The target was bacterial dihydrofolate reductase, the enzyme that reduces dihydrofolate to tetrahydrofolate. The site lay across two helices and their neighboring loops, where hydrophobic side chains sat among basic residues and exposed backbone.

Target sequence: MSAVVPKLSIIAAVADNGVIGIDNRLPWHLPADLAHFKRLTLGKPILMGRRTWESLPGLLPHRTHVVISRNPDYRAEGGFVVTSLDQAIEQFGDVDELMLIGGAQLYAQALPRAARLYLTEVHIEPEGDAFFPAIDPAEWREVERIEGRVDERNPIPHHFVTYQRSSQ

Starting minibinder, 85 residues: MLTEEEKKKKARNFLFYIYYFMSLLADEGDDISDFAFGAKGAEDYIEVLKKAKKILPDFKKRTGMKESIFKEFIKEIEELIELLK

Co-folded model of the target and the binder:
Amino acid sequence: MSAVVPKLSIIAAVADNGVIGIDNRLPWHLPADLAHFKRLTLGKPILMGRRTWESLPGLLPHRTHVVISRNPDYRAEGGFVVTSLDQAIEQFGDVDELMLIGGAQLYAQALPRAARLYLTEVHIEPEGDAFFPAIDPAEWREVERIEGRVDERNPIPHHFVTYQRSSQ
Amino acid sequence: MLTEEEKKKKARNFLFYIYYFMSLLADEGDDISDFAFGAKGAEDYIEVLKKAKKILPDFKKRTGMKESIFKEFIKEIEELIELLK
């Protein structure tokens, strides 16, 4: 059983049916979530799997990129490669917050160890092939819920929700 | 065979996709949202796609966008413009 890492946070946008992606893309358009993601991650190390790294269009400004790959020879130009979540925490955890940005396998691996979840709850049920792991409401306490504004630019109902791991 | 509505949906979905990736690379103050919100018909989508094609080379140079992603975007833009004609 892995111990909780107080500085480890997970950020994700999750549909009502648990979907987080299809064919390595988001199945929705929600600029407010993108702005939320940028605000929460700015200036922090971002942890990701190989597939998430490869899906990025380049280096995101003002963020250290940490790529977790079991292949010790994997190279990520402009990023740092580690071979495990433990190594990422050990090498990059001297910070106020580590932000895990995906993908699905890392979310599942990190969920038992994370202290905080920043979830955008996207209120649709799209078709998808990647899913966020189920969260146990006994282990997680909702500490903030912000209703997202629905308008022409952001046409999908959504909430920005912060969970903290419950103290026992 | 795609209907006219299916062609427009394909173009809109791609514009959302490109907007997402460009927004990840954009510094504060870059406004690329027009790709997501400006199109109402096929001619509008063609115009927005042409605008994206015109902007992307300078955006790539400024932001360090990956060459492979840039080439994919240009190719898809060209294919969608042809599809919508």

The binder's first helix made most of the starting contacts, reaching from target Arg25 and His29 across Leu34 to the loop around Pro57. Each trial was compared with the parent sequence, meaning the best design up to that point. All structures and binding outcomes here were predicted by a model, not measured.

## Trial 1: position 21

The substitution p.Phe21Gln, in helix 1, was computed to be strongly favorable. Phenylalanine had rested against target Ser55 and Pro57. Glutamine kept the proline contact and added a hydrogen bond to the Ser55 backbone, suggesting that an amide suited this polar edge better than an aromatic ring. The variant became the parent sequence.

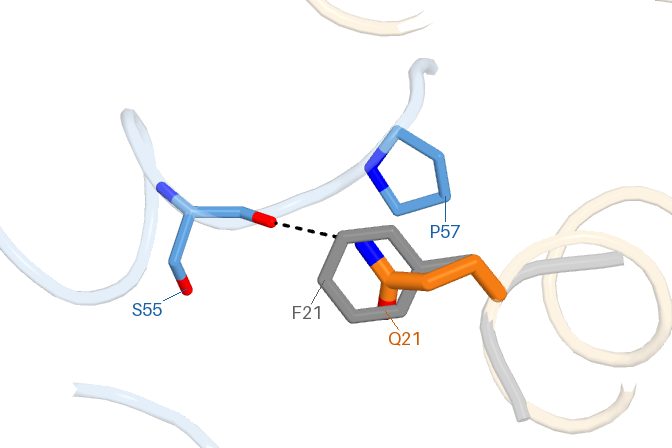
The p.Phe21Gln substitution, with the old side chain in gray, the new one in orange, and target Ser55 and Pro57 in blue. Each close-up shows one of several predicted models, with close polar atoms joined by dashes; a bond that most other predictions lack is treated as absent in the text.

## Trial 2: positions 23 and 76

Combining p.Ser23Ala/p.Glu76Asn was computed to be neutral, and the parent sequence stayed. In helix 1, Ala23 gave up a contact with target Leu34 but kept the hydrogen bond to target Lys38, which used the binder's backbone and so needed no hydroxyl. Position 76, in helix 4, had no lasting contact in either form.

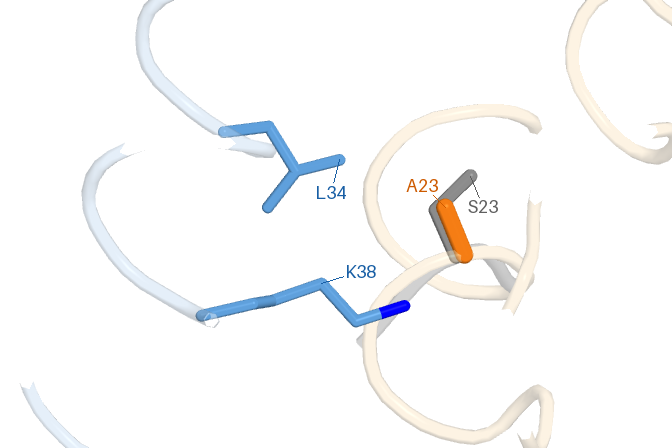
The p.Ser23Ala substitution beside target Leu34 and Lys38.

## Trial 3: positions 20 and 66

The pair p.Tyr20Ser/p.Lys66Met was computed to be unfavorable. Tyr20 in helix 1 had covered target Leu26 and Leu34, whereas serine only grazed Leu34. In a binder loop, Met66 preserved the backbone pairing with target Pro57 but lacked the amino group that had hydrogen-bonded to the Trp53 and Leu56 backbones. Either loss could have mattered.

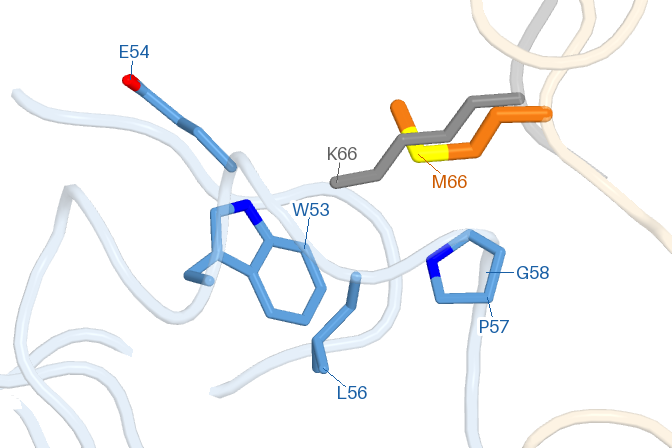
The p.Lys66Met substitution near target Trp53, Leu56, Pro57 and Gly58.

## Trial 4: positions 24 and 65

An unfavorable result was computed for p.Leu24Val/p.Met65Leu. From helix 1, Leu24 had reached a hydrophobic cluster of target Leu34, Phe37, Pro57 and Leu60, and valine fell short of that phenylalanine. Leu65, in a binder loop, sat more firmly against target Pro57, but apparently did not make up for the shallower fit.

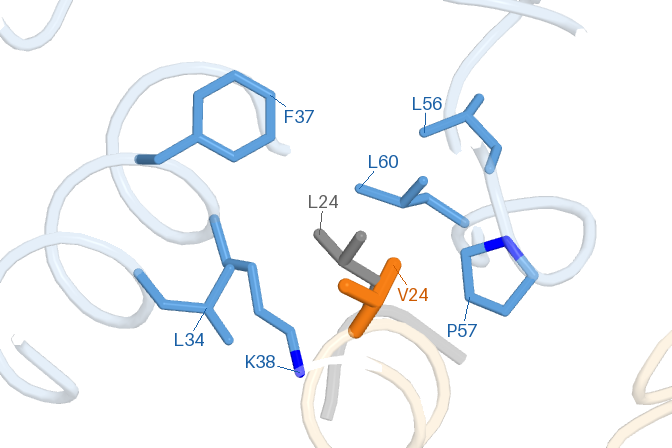
The p.Leu24Val substitution among target Leu34, Phe37, Pro57 and Leu60.

## Trial 5: positions 17 and 25

Together in helix 1, p.Tyr17Asn/p.Leu25Glu were computed to be strongly unfavorable. Tyr17 had leaned on target Arg25, and Leu25 on target Pro57 and Gly58. The variant could not be placed reliably, leaving its contacts unknown. Burying a carboxylate against that loop might have been costly, as might removing the ring.

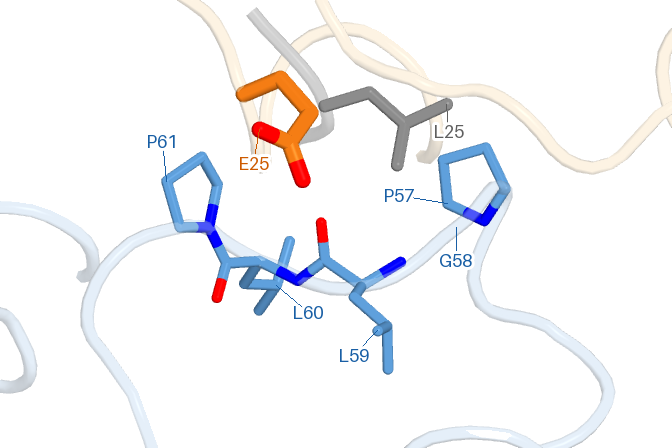
The p.Leu25Glu substitution with the target loop from Pro57 to Pro61.

## Trial 6: positions 21 and 66

Little change was computed for p.Gln21Ala/p.Lys66Arg, which was not carried forward. Ala21 still touched target Pro57 but lost the Ser55 hydrogen bond. Arg66 reproduced lysine's hydrogen bonds and traded contact with target Gly58 for packing against Trp53. Either arginine offset a loss, or a small residue at position 21 was acceptable in itself.

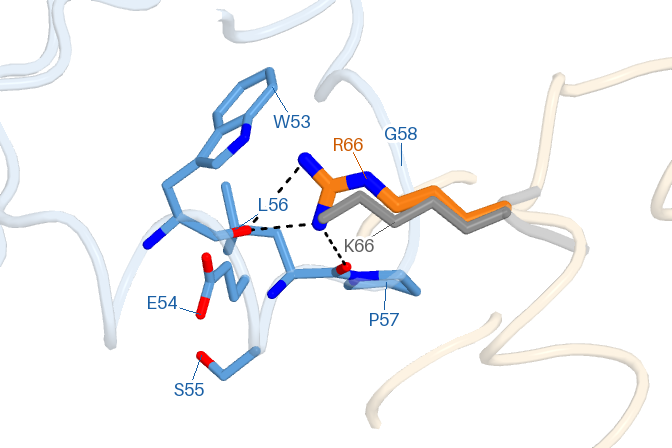
The p.Lys66Arg substitution alongside target Trp53, Leu56 and Pro57.

## Trial 7: positions 17, 23 and 24

The helix 1 set p.Tyr17Phe/p.Ser23Arg/p.Leu24Phe was computed to be strongly unfavorable. Positions 17 and 23 kept their partners. Phe24 gained target Leu56 and a backbone hydrogen bond to Lys38, yet lost target Phe37. The ring may have fitted poorly, or Arg23 may have repelled target Lys38, but neither effect was isolated.

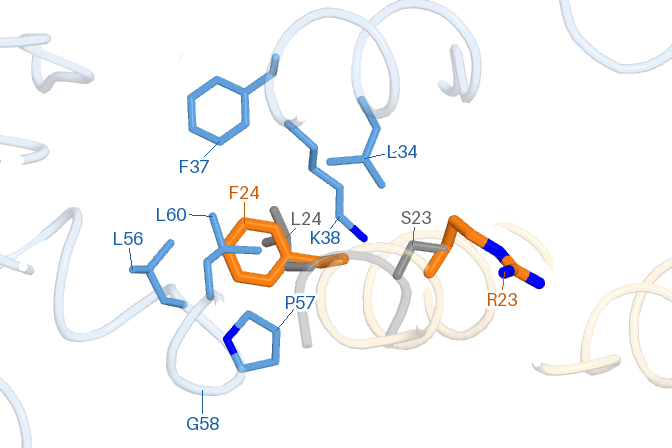
The p.Ser23Arg/p.Leu24Phe substitutions facing target Leu34, Phe37, Lys38, Leu56 and Leu60.

## Trial 8: positions 16 and 21

With p.Phe16Tyr/p.Gln21Phe, the computed outcome was strongly unfavorable. Either ring at position 16, in helix 1, lay against target His29, while Phe21 replaced the hydrogen bond to target Ser55 with simple packing. Because this reversed the first trial, position 21 was the likelier cause, though the added hydroxyl could have contributed.

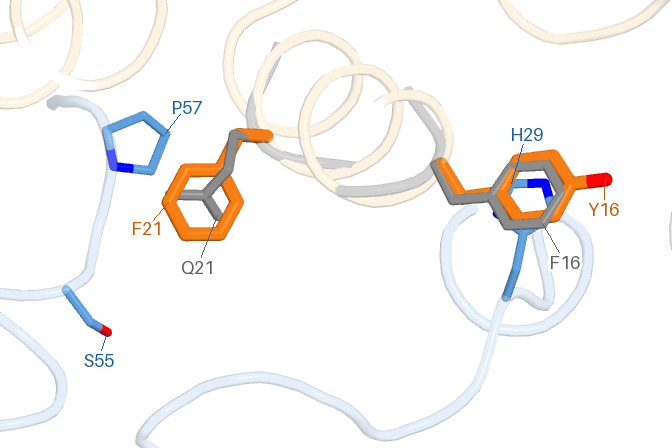
The p.Phe16Tyr/p.Gln21Phe substitutions with target His29, Ser55 and Pro57.

## Trial 9: positions 16 and 21

The combination p.Phe16Gly/p.Gln21Leu was computed to be highly unfavorable. Gly16 hardly reached target His29, Leu21 could not hydrogen-bond to target Ser55, and binder Phe37 lost target Arg153. Glycine also tends to destabilize helices, so the cost may have extended to the binder's fold.

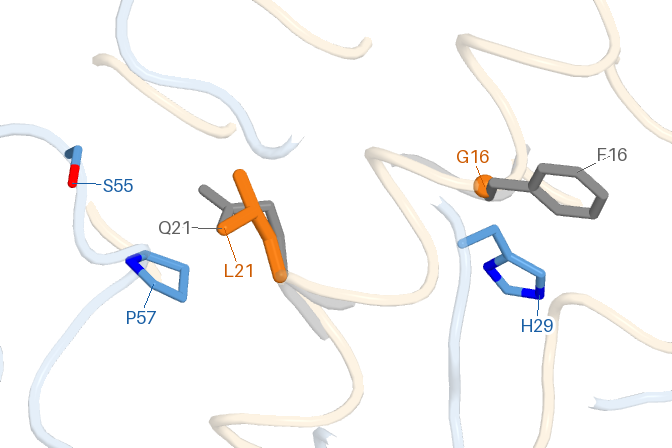
The p.Phe16Gly/p.Gln21Leu substitutions with target His29, Ser55 and Pro57.

## Trial 10: positions 25 and 66

For p.Leu25Phe/p.Lys66Arg, the effect was computed to be strongly unfavorable. Both original residues had met target Pro57 and Gly58, but the variant gave no dependable binding geometry. Since Arg66 had been tolerated alongside Ala21, suspicion fell on Phe25, perhaps too bulky for the space beside this loop.

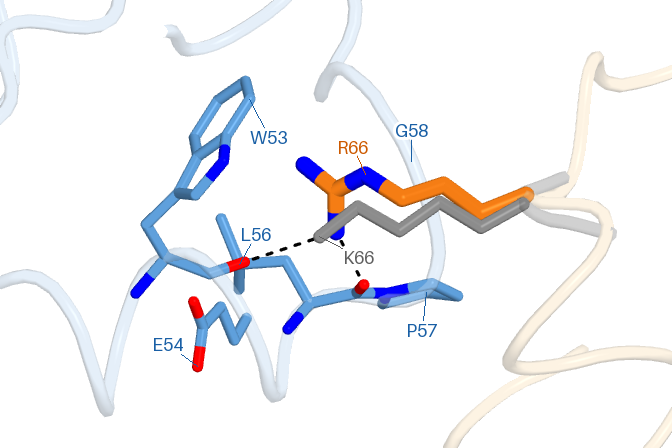
The p.Lys66Arg substitution near target Trp53, Leu56, Pro57 and Gly58.

## Trial 11: positions 17, 21 and 37

The triple substitution p.Tyr17Glu/p.Gln21Phe/p.Phe37His was computed to be unfavorable. Glu17 formed a salt bridge with target Arg25, and His37 in helix 2 maintained contact with target Arg153. Phe21 again removed the hydrogen bond to target Ser55, and its return probably outweighed any benefit from the new charge pair.

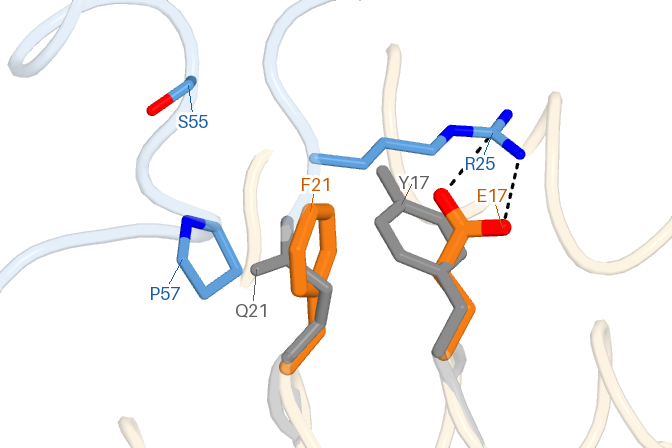
The p.Tyr17Glu/p.Gln21Phe substitutions beside target Arg25, Ser55 and Pro57.

## Trial 12: positions 35 and 73

The pair p.Phe35Asn/p.Phe73Ile was computed to be favorable, and both entered the parent sequence. Neither position, in helices 2 and 4 respectively, held a steady target contact before or after. Elsewhere, binder Asp34 gained a hydrogen bond to target His29. The helices may have settled differently, but direct contacts did not explain the gain.

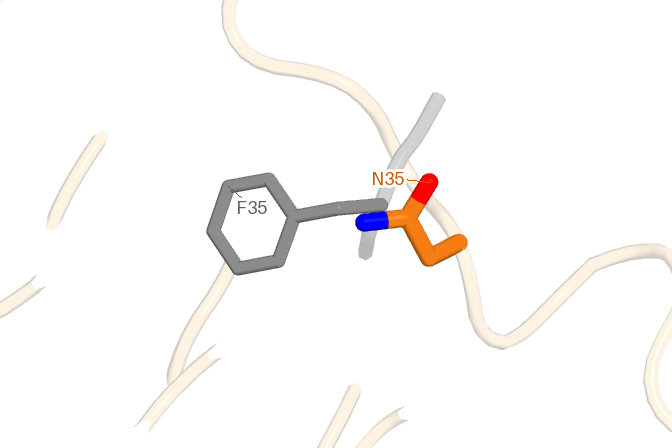
The p.Phe35Asn substitution, with no target residue near enough to show.

## Trial 13: positions 20, 34 and 37

Introducing p.Tyr20Glu/p.Asp34Glu/p.Phe37Leu was computed to be neutral, leaving the parent sequence unchanged. Glu20 lost target Leu26 but retained Leu34, and both new glutamates hydrogen-bonded to target His29. Meanwhile, Leu37 let go of target Glu152 and Arg153, and binder Gln21 lost its bond to Ser55. Gains and losses plausibly canceled.

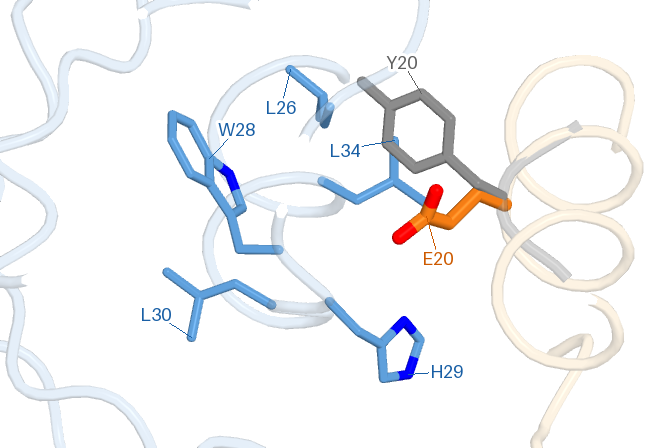
The p.Tyr20Glu substitution among target Leu26, His29, Leu30 and Leu34.

## Trial 14: positions 26, 27 and 37

The set p.Ala26Tyr/p.Asp27Asn/p.Phe37Leu was computed to be favorable and gave the new parent sequence. In the loop after helix 1, Tyr26 made no stable contact, while position 27 switched its hydrogen bond from target His62 to Lys38. Leu37 kept target Arg153 but not Glu152.

Binder Ser23 also gained a hydrogen bond to Lys38, Tyr19 took over from it against target Leu34, and Ser33 replaced Asp34 in bonding to target His29. The richer network around Lys38 may have helped, although no single substitution could be credited.

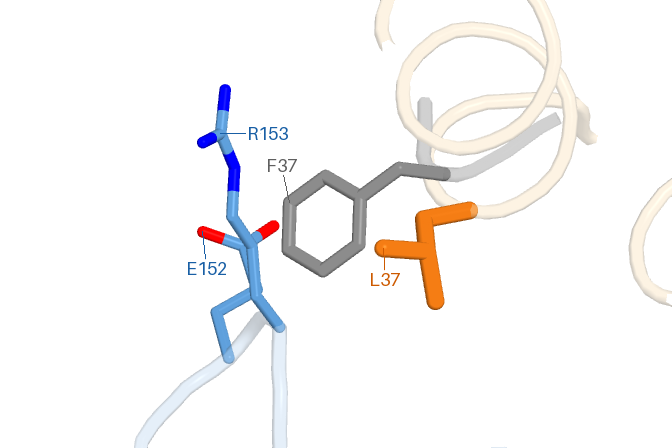
The p.Phe37Leu substitution next to target Glu152 and Arg153.

## Trial 15: position 69

On its own, p.Ile69Lys in helix 4 was computed to be unfavorable. Lysine kept isoleucine's contact with target Pro57 and added a hydrogen bond to the Ser55 backbone. However, binder Gln21 lost its own bond there, Ser23 lost one to target Lys38, and Tyr19 left target Leu34. The new donor seemed to compete with an existing one and unsettle the interface.

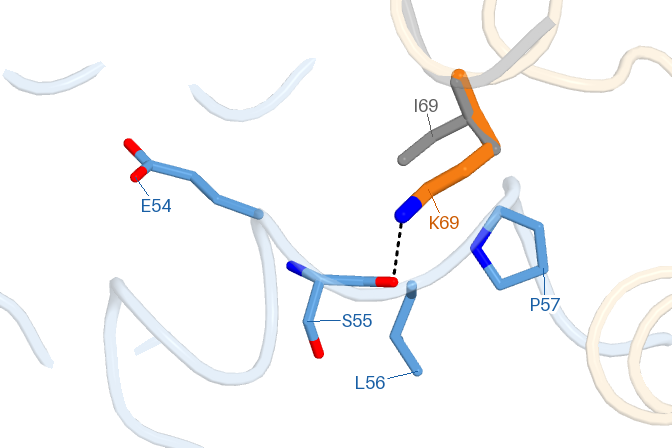
The p.Ile69Lys substitution beside target Glu54, Ser55, Leu56 and Pro57.

## Trial 16: positions 19, 20 and 34

For p.Tyr19Asn/p.Tyr20Val/p.Asp34Met, the computed result was unfavorable. The two helix 1 tyrosines had together covered target His29, Pro31 and Leu34, with Tyr20 now hydrogen-bonded to the Leu30 backbone. Their smaller replacements only brushed the surface. In helix 2, Met34 reduced a salt bridge with target Arg153 to packing. Any of these losses could have contributed.

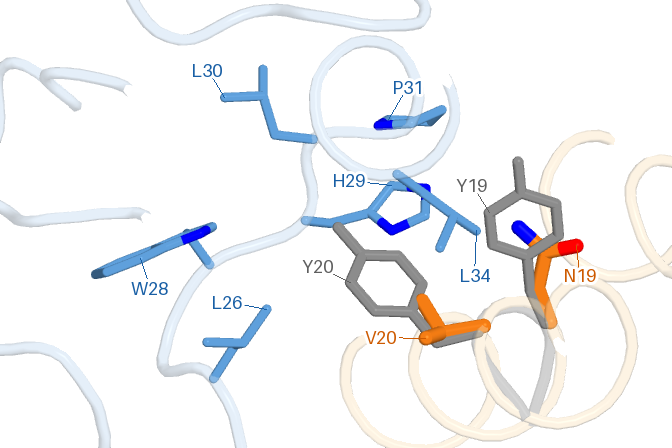
The p.Tyr19Asn/p.Tyr20Val substitutions over target His29, Leu30, Pro31 and Leu34.

## Trial 17: positions 16 and 25

The substitutions p.Phe16Met/p.Leu25Val were computed to be strongly unfavorable. Met16 still met target His29, and Val25 still met target Pro57 and Gly58. Elsewhere, binder Tyr19 lost Leu34, Ser33 lost its His29 hydrogen bond, and Lys66 gained packing against Leu56. These shifts hardly explained so large a drop, though side-chain shape may have mattered.

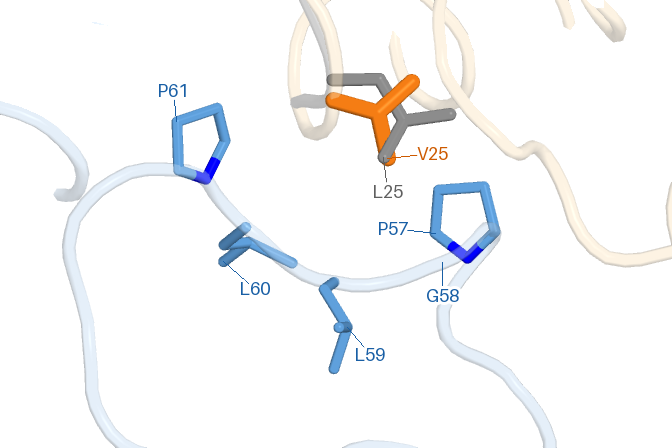
The p.Leu25Val substitution along the target loop from Pro57 to Pro61.

## Trial 18: position 20

The single substitution p.Tyr20Lys was computed to be unfavorable. Lysine lay against target Leu26 and Leu34 but lost tyrosine's His29 contact and its hydrogen bond to the Leu30 backbone. Binder Phe14, Asn27 and Ser33 also lost interactions. As glutamate had been tolerated in combination, engaging the His29 region may have mattered more than having a ring.

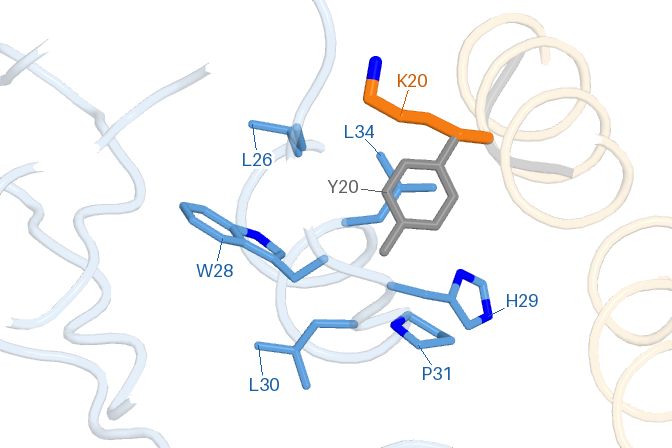
The p.Tyr20Lys substitution among target Leu26, His29, Leu30 and Leu34.

## The resulting design

The best design came from trial 14 and carried p.Phe21Gln/p.Ala26Tyr/p.Asp27Asn/p.Phe35Asn/p.Phe37Leu/p.Phe73Ile. It was computed to be far more favorable than the start, with a confidently predicted interface.

Final sequence: MLTEEEKKKKARNFLFYIYYQMSLLYNEGDDISDNALGAKGAEDYIEVLKKAKKILPDFKKRTGMKESIFKEIIKEIEELIELLK

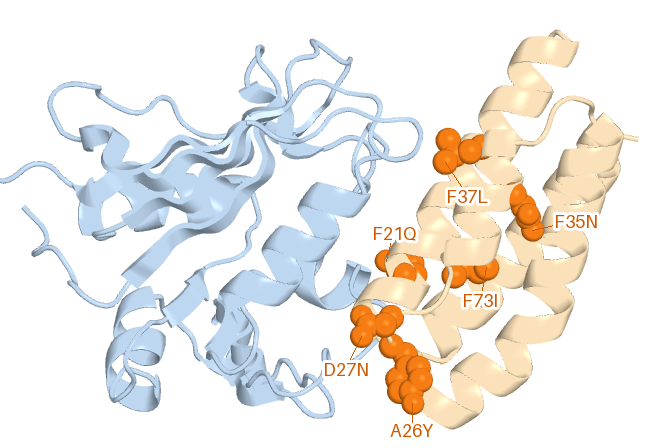
The final complex, with the target in pale blue, the binder in pale orange, and side chains that differ from the start as orange spheres.

Against this target, the predictions favored a helix with a closely fitted hydrophobic face and hydrogen bonds along its edges. Binder Leu24 reached the cluster around target Phe37, Leu25 covered target Pro57 and Gly58, and the binder's aromatic Phe16, Tyr19 and Tyr20 spanned the surface from target His29 to Leu34. Of these, only Tyr20 was tested alone.

At the edges, the predictions favored donors for the target's exposed backbone: glutamine at binder position 21 for Ser55, and lysine, or possibly arginine, at 66 for Trp53 and Leu56. Small polar residues at binder positions 23, 27, 33 and 34 complemented target Lys38, His29 and Arg153, while isoleucine at 69 supported the contact with target Pro57.

The clearest choices to avoid were phenylalanine at binder position 21 and lysine at 20 or 69. With less certainty, because they came in combinations, the predictions also disfavored shrinking the aromatic residues at 16, 19 and 20, or changing the size or charge of the leucine pair at 24 and 25.